# A nanobody against an XRE family regulator from Pantoea

The site on this target, an XRE family transcriptional regulator from Pantoea, poses a problem of mixed chemistry. A largely hydrophobic helical face runs into a loop bearing hydroxyls and backbone polar groups. A binder has to cover the greasy surface while finding partners for any polar atoms it takes out of water.

Target sequence: MDEHESVGRFLASLLAEYDMSVDKFCRRSGLREHEVRLILRDVMTVTPALAEKLGRVLYSPGFWLVRQAMSELRKLSHDS

Starting nanobody: EVQLVESGGGLVQAGGSLRLSCVASGITVETSPLAWYRQPPGNERDWVATILLELIFYADSVKGRFTVSRDNAKNTLYLQMNSLEPEDTATYYCWDDIDQIWGQGTLVTVSS

Here is the predicted structure of the unmutated complex.
């Protein structure tokens, strides 16, 4: 249940759903390709600045901040 | 069908307060990712705040002055705006992130 809720997996599913390449997403959002790649790999935390750019194209800035916060809370409470 | 209806806008003096309402139908406010946006005259819509479950985030420009809340029984989202400044003058919109639906907006004018 938990792994499909990562920010990176969610972003990947949205890009696939909309048939949007990373290049096109970069052009629309103003994100740089390496930023997008790091987000997709769950390596880069979604900061307010990144959330603003993500929210230009997909959902809203606050939506991405909420998803990042939920991901962090899940990591803090992770037990198997 | 999803509908969002904003109300509570009006003219207020700088330093004053105003509470906006967004009544939702077709969705459940308690569990929906909802946002407030505002569009100053002649400008683009700016994100103000987002709520989902117990998580609330604010744009830097309104932190400490604006508070989002909801009344689940009335399926209504609120925006309490305090310490209003002329720069807060805008049409305020409720936004449903999932269905990508806007309300019609409610005008807030803050006089100096």
């Amino acid at each position: 249940m938990d792994e499909h809720e990562s920010v990176g997996r969610f972003l990947a599913s949205l890009l696939a759903e909309y048939d949007m390449s990373v290049d096109k997403f970069c052009r629309r959002s103003g994100l740089r390709e390496h930023e997008v790649r790091l987000i997709l790999r769950d390596v880069m935390t979604v900061t307010p600045a990144l959330a603003e750019k993500l929210g230009r194209v997909l959902y809203s800035p606050g939506f991405w901040l909420v998803r990042q916060a939920m991901s962090e809370l899940r990591k803090l409470s992770h037990d198997s | 069908e999803v509908q969002l209806v904003e109300s509570g806008g009006g003219l207020v003096q700088a330093g004053g307060s105003l509470r906006l309402s967004c009544v939702a139908s077709g969705i459940t406010v308690e569990t929906s990712p909802l946002a407030w946006y505002r569009q100053p005259p002649g400008n683009e819509r700016d994100w103000v705040a987002t709520i989902l479950l117990e998580l609330i985030f604010y744009a830097d420009s309104v932190k400490g002055r604006f508070t989002v809340s909801r009344d689940n029984a009335k399926n209504t989202l609120y925006l309490q705006m305090n310490s209003l400044e002329p720069e807060d003058t805008a049409t305020y919109y409720c936004w449903d992130d999932i269905d990508q639906i806007w309300g019609q907006g409610t005008l807030v004018t803050v006089s100096s």

All structures and outcomes here are computed, and none has been checked by experiment. Numbering runs sequentially along each chain, without an antibody scheme.

At the start, the nanobody's CDR2 lies along the target helix from G62 to M70. CDR1 touches the target's F63, and CDR3 meets the preceding loop at Y59 and S60. Framework residues Y37 and W47 sit against the target's S60 and P61/G62, respectively. Substitutions are always in the nanobody, and each trial is compared with the baseline, the best design up to that point.

## CDR3 and the target loop

Trial 1 is F57I/D97S. In CDR2, F57 rests on the target's L65, V66 and A69. In CDR3, D97 lies against the target's Y59 and F63 and hydrogen-bonds to S60, including its backbone. The variant is probably a worse binder by prediction, and it cannot be placed reliably on the target. A lost ring or a shortened polar side chain could each be responsible.

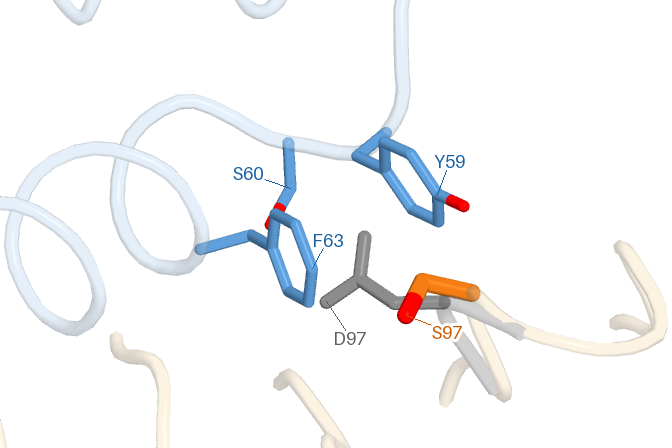
D97S overlaid on the baseline pose, with the old side chain gray, the new one orange and target residues Y59, S60 and F63 blue. Throughout, dashed lines are the polar contacts of just the one model drawn; the description keeps to bonds found in a majority of the models.

Trial 2, D97S/I98L, replaces the same hydrogen-bonding aspartate along with its neighbor, which only grazes the target's Y59. Against the baseline, predicted binding is weaker, again without a trustworthy pose. Serine may be too short to reach the target's S60, though it is not tested alone.

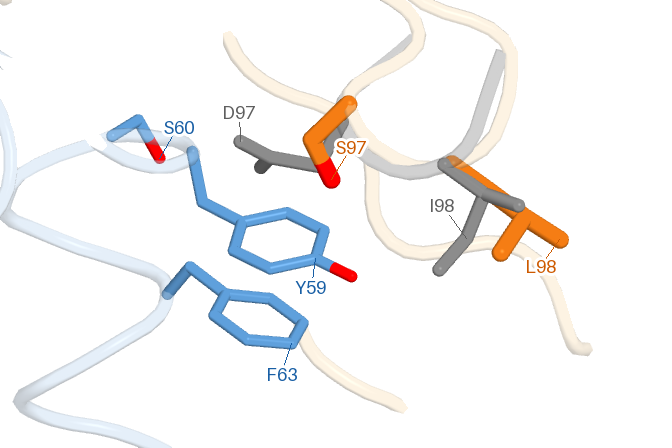
D97S/I98L overlaid on the baseline pose near target Y59, S60 and F63.

Trial 3, Q100F, changes another CDR3 residue that just brushes the target's Y59. This form is predicted to perform worse than the baseline. No dependable pose emerges, and so marginal a starting contact does not explain the loss.

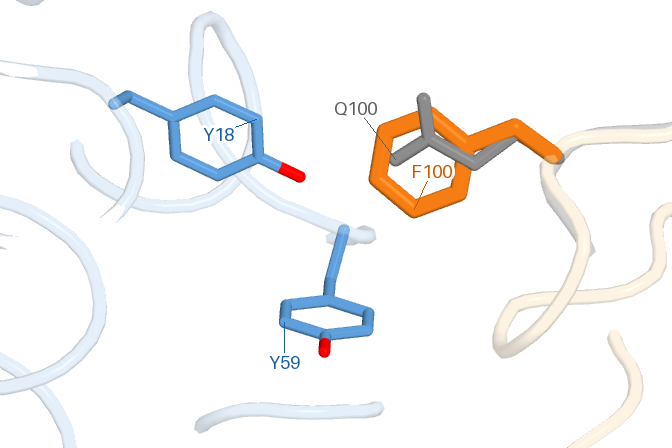
Q100F overlaid on the baseline pose near target Y18 and Y59.

Trial 4 is D97I, at the aspartate bonded to the target's S60. Modelled with the target, the variant appears to be a weaker binder, and its placement is uncertain. Isoleucine cannot form side-chain hydrogen bonds, so it would probably cover the loop's polar groups without satisfying them.

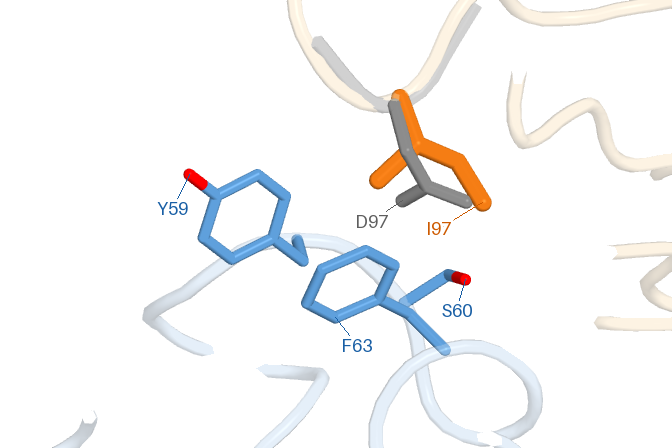
D97I overlaid on the baseline pose beside target Y59, S60 and F63.

## CDR2 and the helical face

Trial 5, T50V/L52E, alters two CDR2 residues: T50 sits against the target's G62, and L52 against V66. The variant is computed to bind less favorably than the baseline and has no well-defined pose. A carboxylate is a poor partner for valine, but the threonine change could matter just as much.

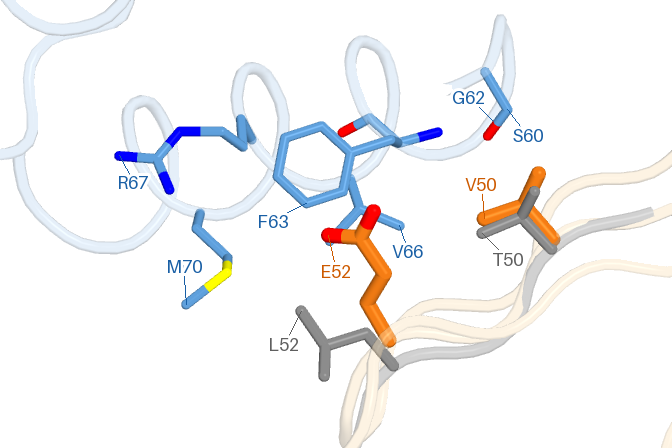
T50V/L52E overlaid on the baseline pose, with target residues including G62, V66 and M70.

Trial 6 is L55F, at a CDR2 leucine touching the target's V66 and M70. Interaction with the target is expected to be favored, and this becomes the baseline. The phenylalanine keeps both contacts and adds the target's A69. Its broader side chain probably covers more of the nonpolar helix, helped by the room that a small alanine leaves.

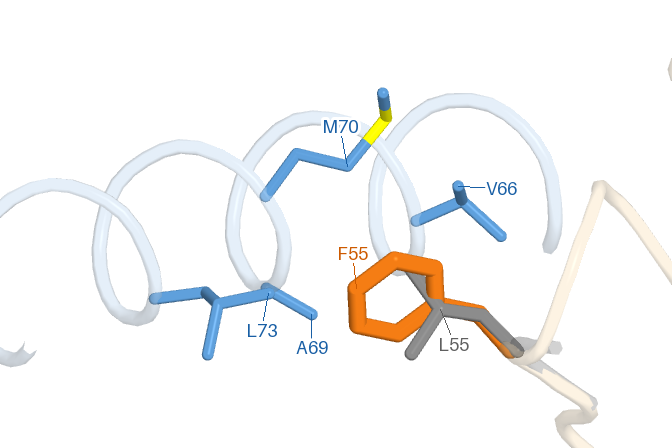
L55F beside target V66, A69, M70 and L73.

## Around the helix's first turns

Trial 7, F57Q/D97S, replaces the ring on the target's L65, V66 and A69 together with the aspartate at S60. The prediction is a much worse binder, with no credible pose. Both hydrophobic cover and hydrogen bonding may suffer, and their shares cannot be separated.

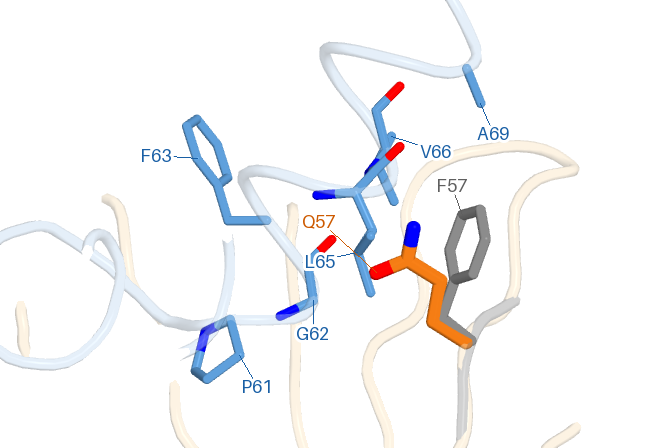
F57Q overlaid on the baseline pose, with target residues including L65, V66 and A69.

Trial 8, P33R, changes the CDR1 proline that leans on the target's F63. Relative to the baseline, computed binding is weaker, and the complex is poorly defined. A long, charged side chain may be hard to accommodate in this nonpolar spot.

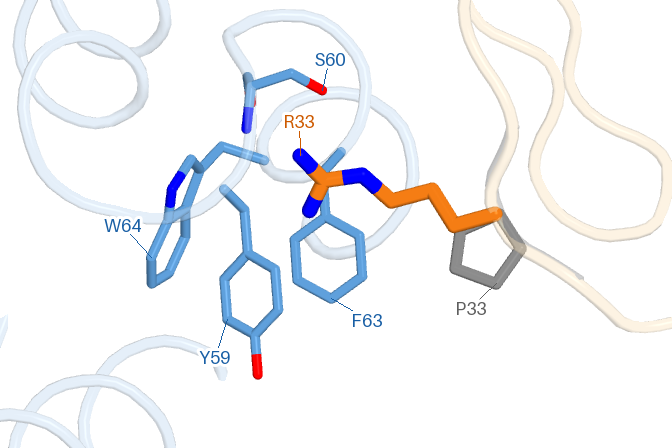
P33R overlaid on the baseline pose near target Y59, S60, F63 and W64.

Trial 9 is T50G/W95Y. T50 lies against the target's G62, while W95 in CDR3 makes only glancing contact with S60. This form is predicted to perform far worse than the baseline and yields no reliable pose. Both side chains shrink, which might leave gaps or loosen the nanobody's own structure.

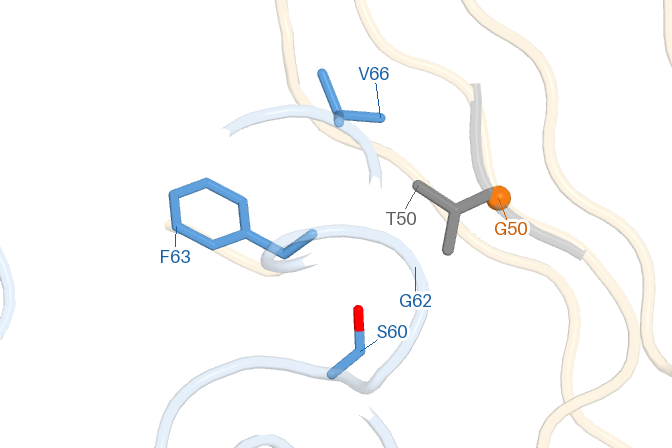
T50G overlaid on the baseline pose near target S60, G62, F63 and V66.

Trial 10, D97L, returns to the hydrogen-bond partner of the target's S60. In the model, the variant looks a much weaker binder, and it cannot be positioned with confidence. Leucine is close to aspartate in size and shape, so this result, together with D97I, suggests that polarity is what counts here.

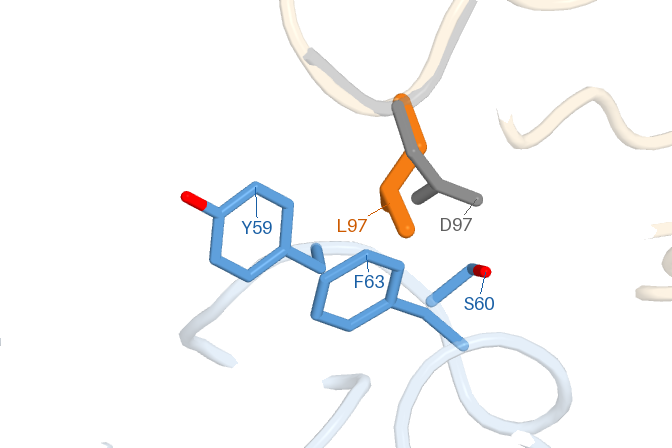
D97L overlaid on the baseline pose beside target Y59, S60 and F63.

Trial 11 makes T50V alone, next to the target's G62. It is computed to bind far less favorably than the baseline, with no settled pose. Valine essentially swaps a hydroxyl for a methyl, which points to a role for the hydroxyl, although the contact with G62 does not show what that is. It also means that L52E need not have caused the loss in trial 5.

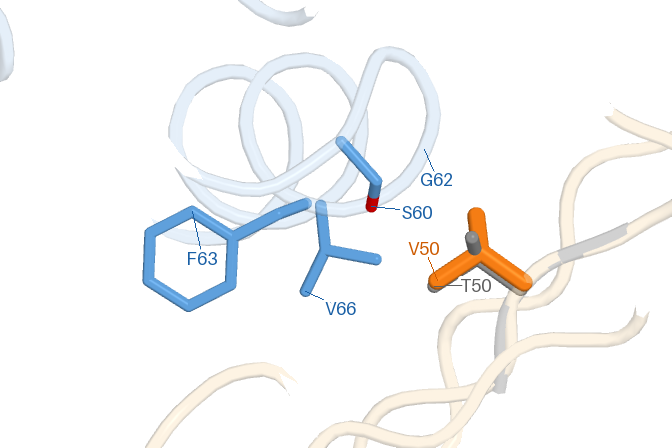
T50V overlaid on the baseline pose near target S60, G62, F63 and V66.

## Along the helix toward M70

Trial 12, F55Q, replaces the ring covering the target's V66, A69 and M70. Interaction is expected to be strongly disfavored, and no convincing pose is found. Phenylalanine is preferred here to both leucine and glutamine, consistent with a patch that rewards broad hydrophobic cover.

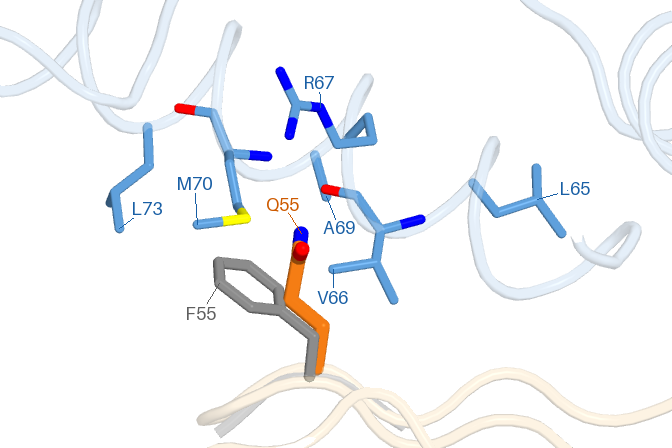
F55Q overlaid on the baseline pose, with target residues including V66, A69, M70 and L73.

Trial 13 is L53K/F57S, both in CDR2. L53 has no lasting contact with the target, whereas F57 covers its L65, V66 and A69. The variant is predicted to be a much worse binder, and its pose is unresolved. Losing the ring is the more obvious suspect, but the lysine may contribute.

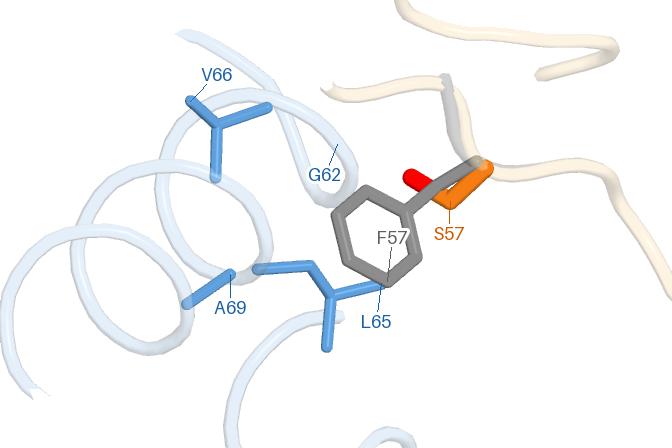
F57S overlaid on the baseline pose near target G62, L65, V66 and A69.

Trial 14, L52Y, changes the CDR2 leucine resting on the target's V66. Against the baseline, predicted binding is much stronger, so Y52 is carried forward alongside F55. The tyrosine keeps V66 and reaches the target's M70, while the nanobody's F55 now also touches L73. The two rings probably form a more continuous cover along the helix, and methionine's flexible, polarizable side chain is generally a good partner for aromatics.

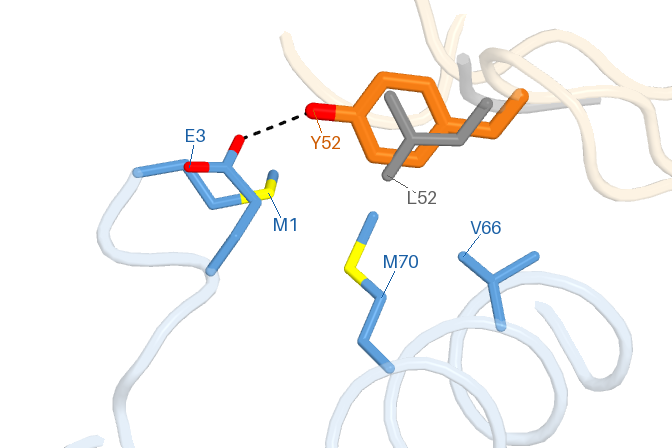
L52Y with target M1, E3, V66 and M70.

## The F63 region and the helix flank

Trial 15 is P33Y/D97E. P33 touches the target's F63, and D97 bonds to S60 while lying against Y59 and F63. This form is predicted to perform better than the baseline, and both substitutions are kept. Y33 spans the target's F63 and V66. E97 retains the hydrogen bonds to S60 and the contact with F63, but gives up Y59. Elsewhere, the nanobody's W95 now meets the target's Y59, and W47 gains S60. More aromatic cover with the polar anchor preserved is a plausible explanation, but neither substitution can be credited separately.

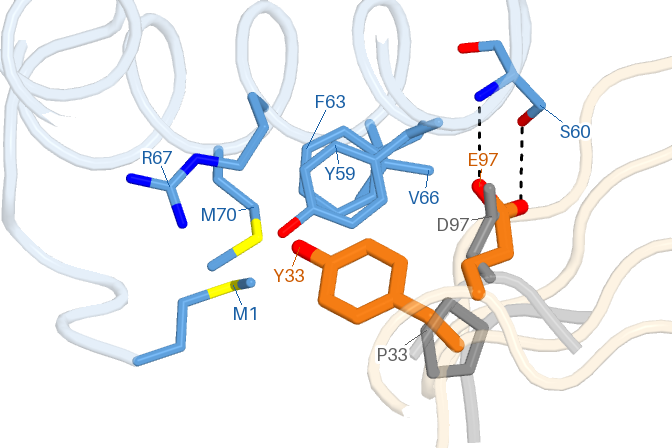
P33Y/D97E, with target residues including Y59, S60, F63 and V66.

Trial 16, F57K, replaces a ring that now sits on the target's L65 and V66. The modelled variant appears to be a much weaker binder and has no dependable pose. This is the only change made at 57 on its own. Lysine presumably loses the flat packing surface and brings a charge to a hydrophobic patch.

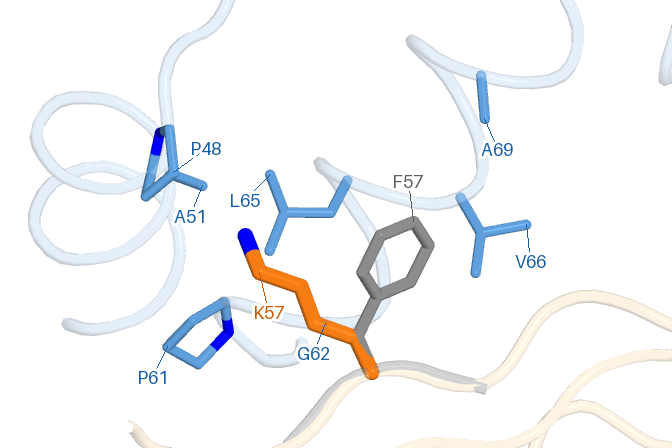
F57K overlaid on the baseline pose, with target residues including L65, V66 and A69.

Trial 17 is Y33R/Q100L. Y33 covers the target's F63 and V66, and Q100 scarcely reaches Y59. The variant is computed to bind far less favorably than the baseline and cannot be placed reliably. The result echoes P33R, suggesting that arginine is ill suited to position 33, though Q100L may share the blame.

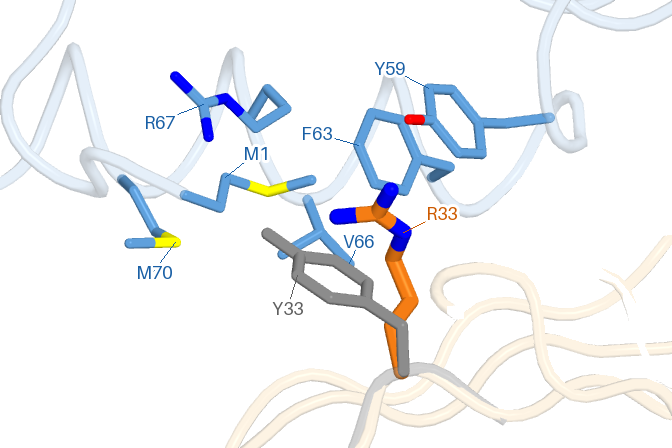
Y33R overlaid on the baseline pose, with target residues including F63, V66 and R67.

## The assembled interface

The best design is that of trial 15, carrying P33Y/L52Y/L55F/D97E. It is predicted to bind far better than the starting nanobody, with a confidently modelled interface.

Final nanobody: EVQLVESGGGLVQAGGSLRLSCVASGITVETSYLAWYRQPPGNERDWVATIYLEFIFYADSVKGRFTVSRDNAKNTLYLQMNSLEPEDTATYYCWDEIDQIWGQGTLVTVSS

In this complex, the nanobody's T50 hydrogen-bonds to the target's S60, offering a possible reason why its hydroxyl matters. The nanobody's I98 also rests against the target's M1 and Y59.

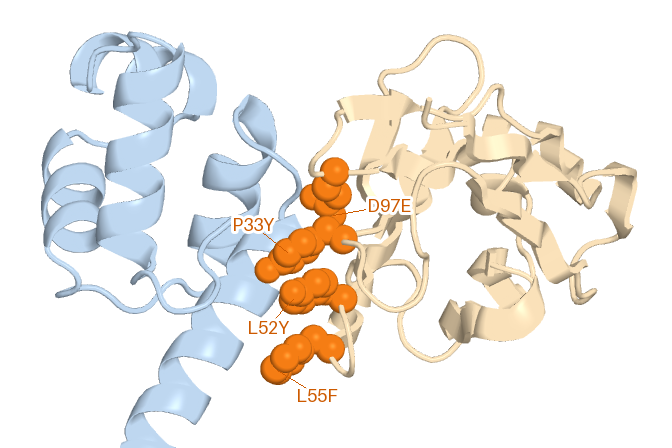
The whole final complex, with the target pale blue, the nanobody pale orange and side chains that differ from the start as orange spheres.

## What this target wants

On the helix, the predictions favor aromatic cover centered on the target's V66. The nanobody's Y33 bridges to F63, Y52 to M70, F55 to A69, M70 and L73, and F57 to L65. The individual evidence is clearest for the rings at 52, 55 and 57.

At the target's S60, they favor polar partners: an acidic side chain at nanobody position 97 and threonine at 50. Around these, the nanobody's Y37, W47, W95 and I98 pack against the target's Y59 to G62 stretch.

The predictions argue against aliphatic residues at 97, valine at 50, glutamine at 55, lysine at 57 and arginine at 33. Hydrophobic bulk is not favored everywhere, as Q100F shows at the rim. The preferred binder lays its rings on the nonpolar helix and keeps its hydrogen bonds at the loop.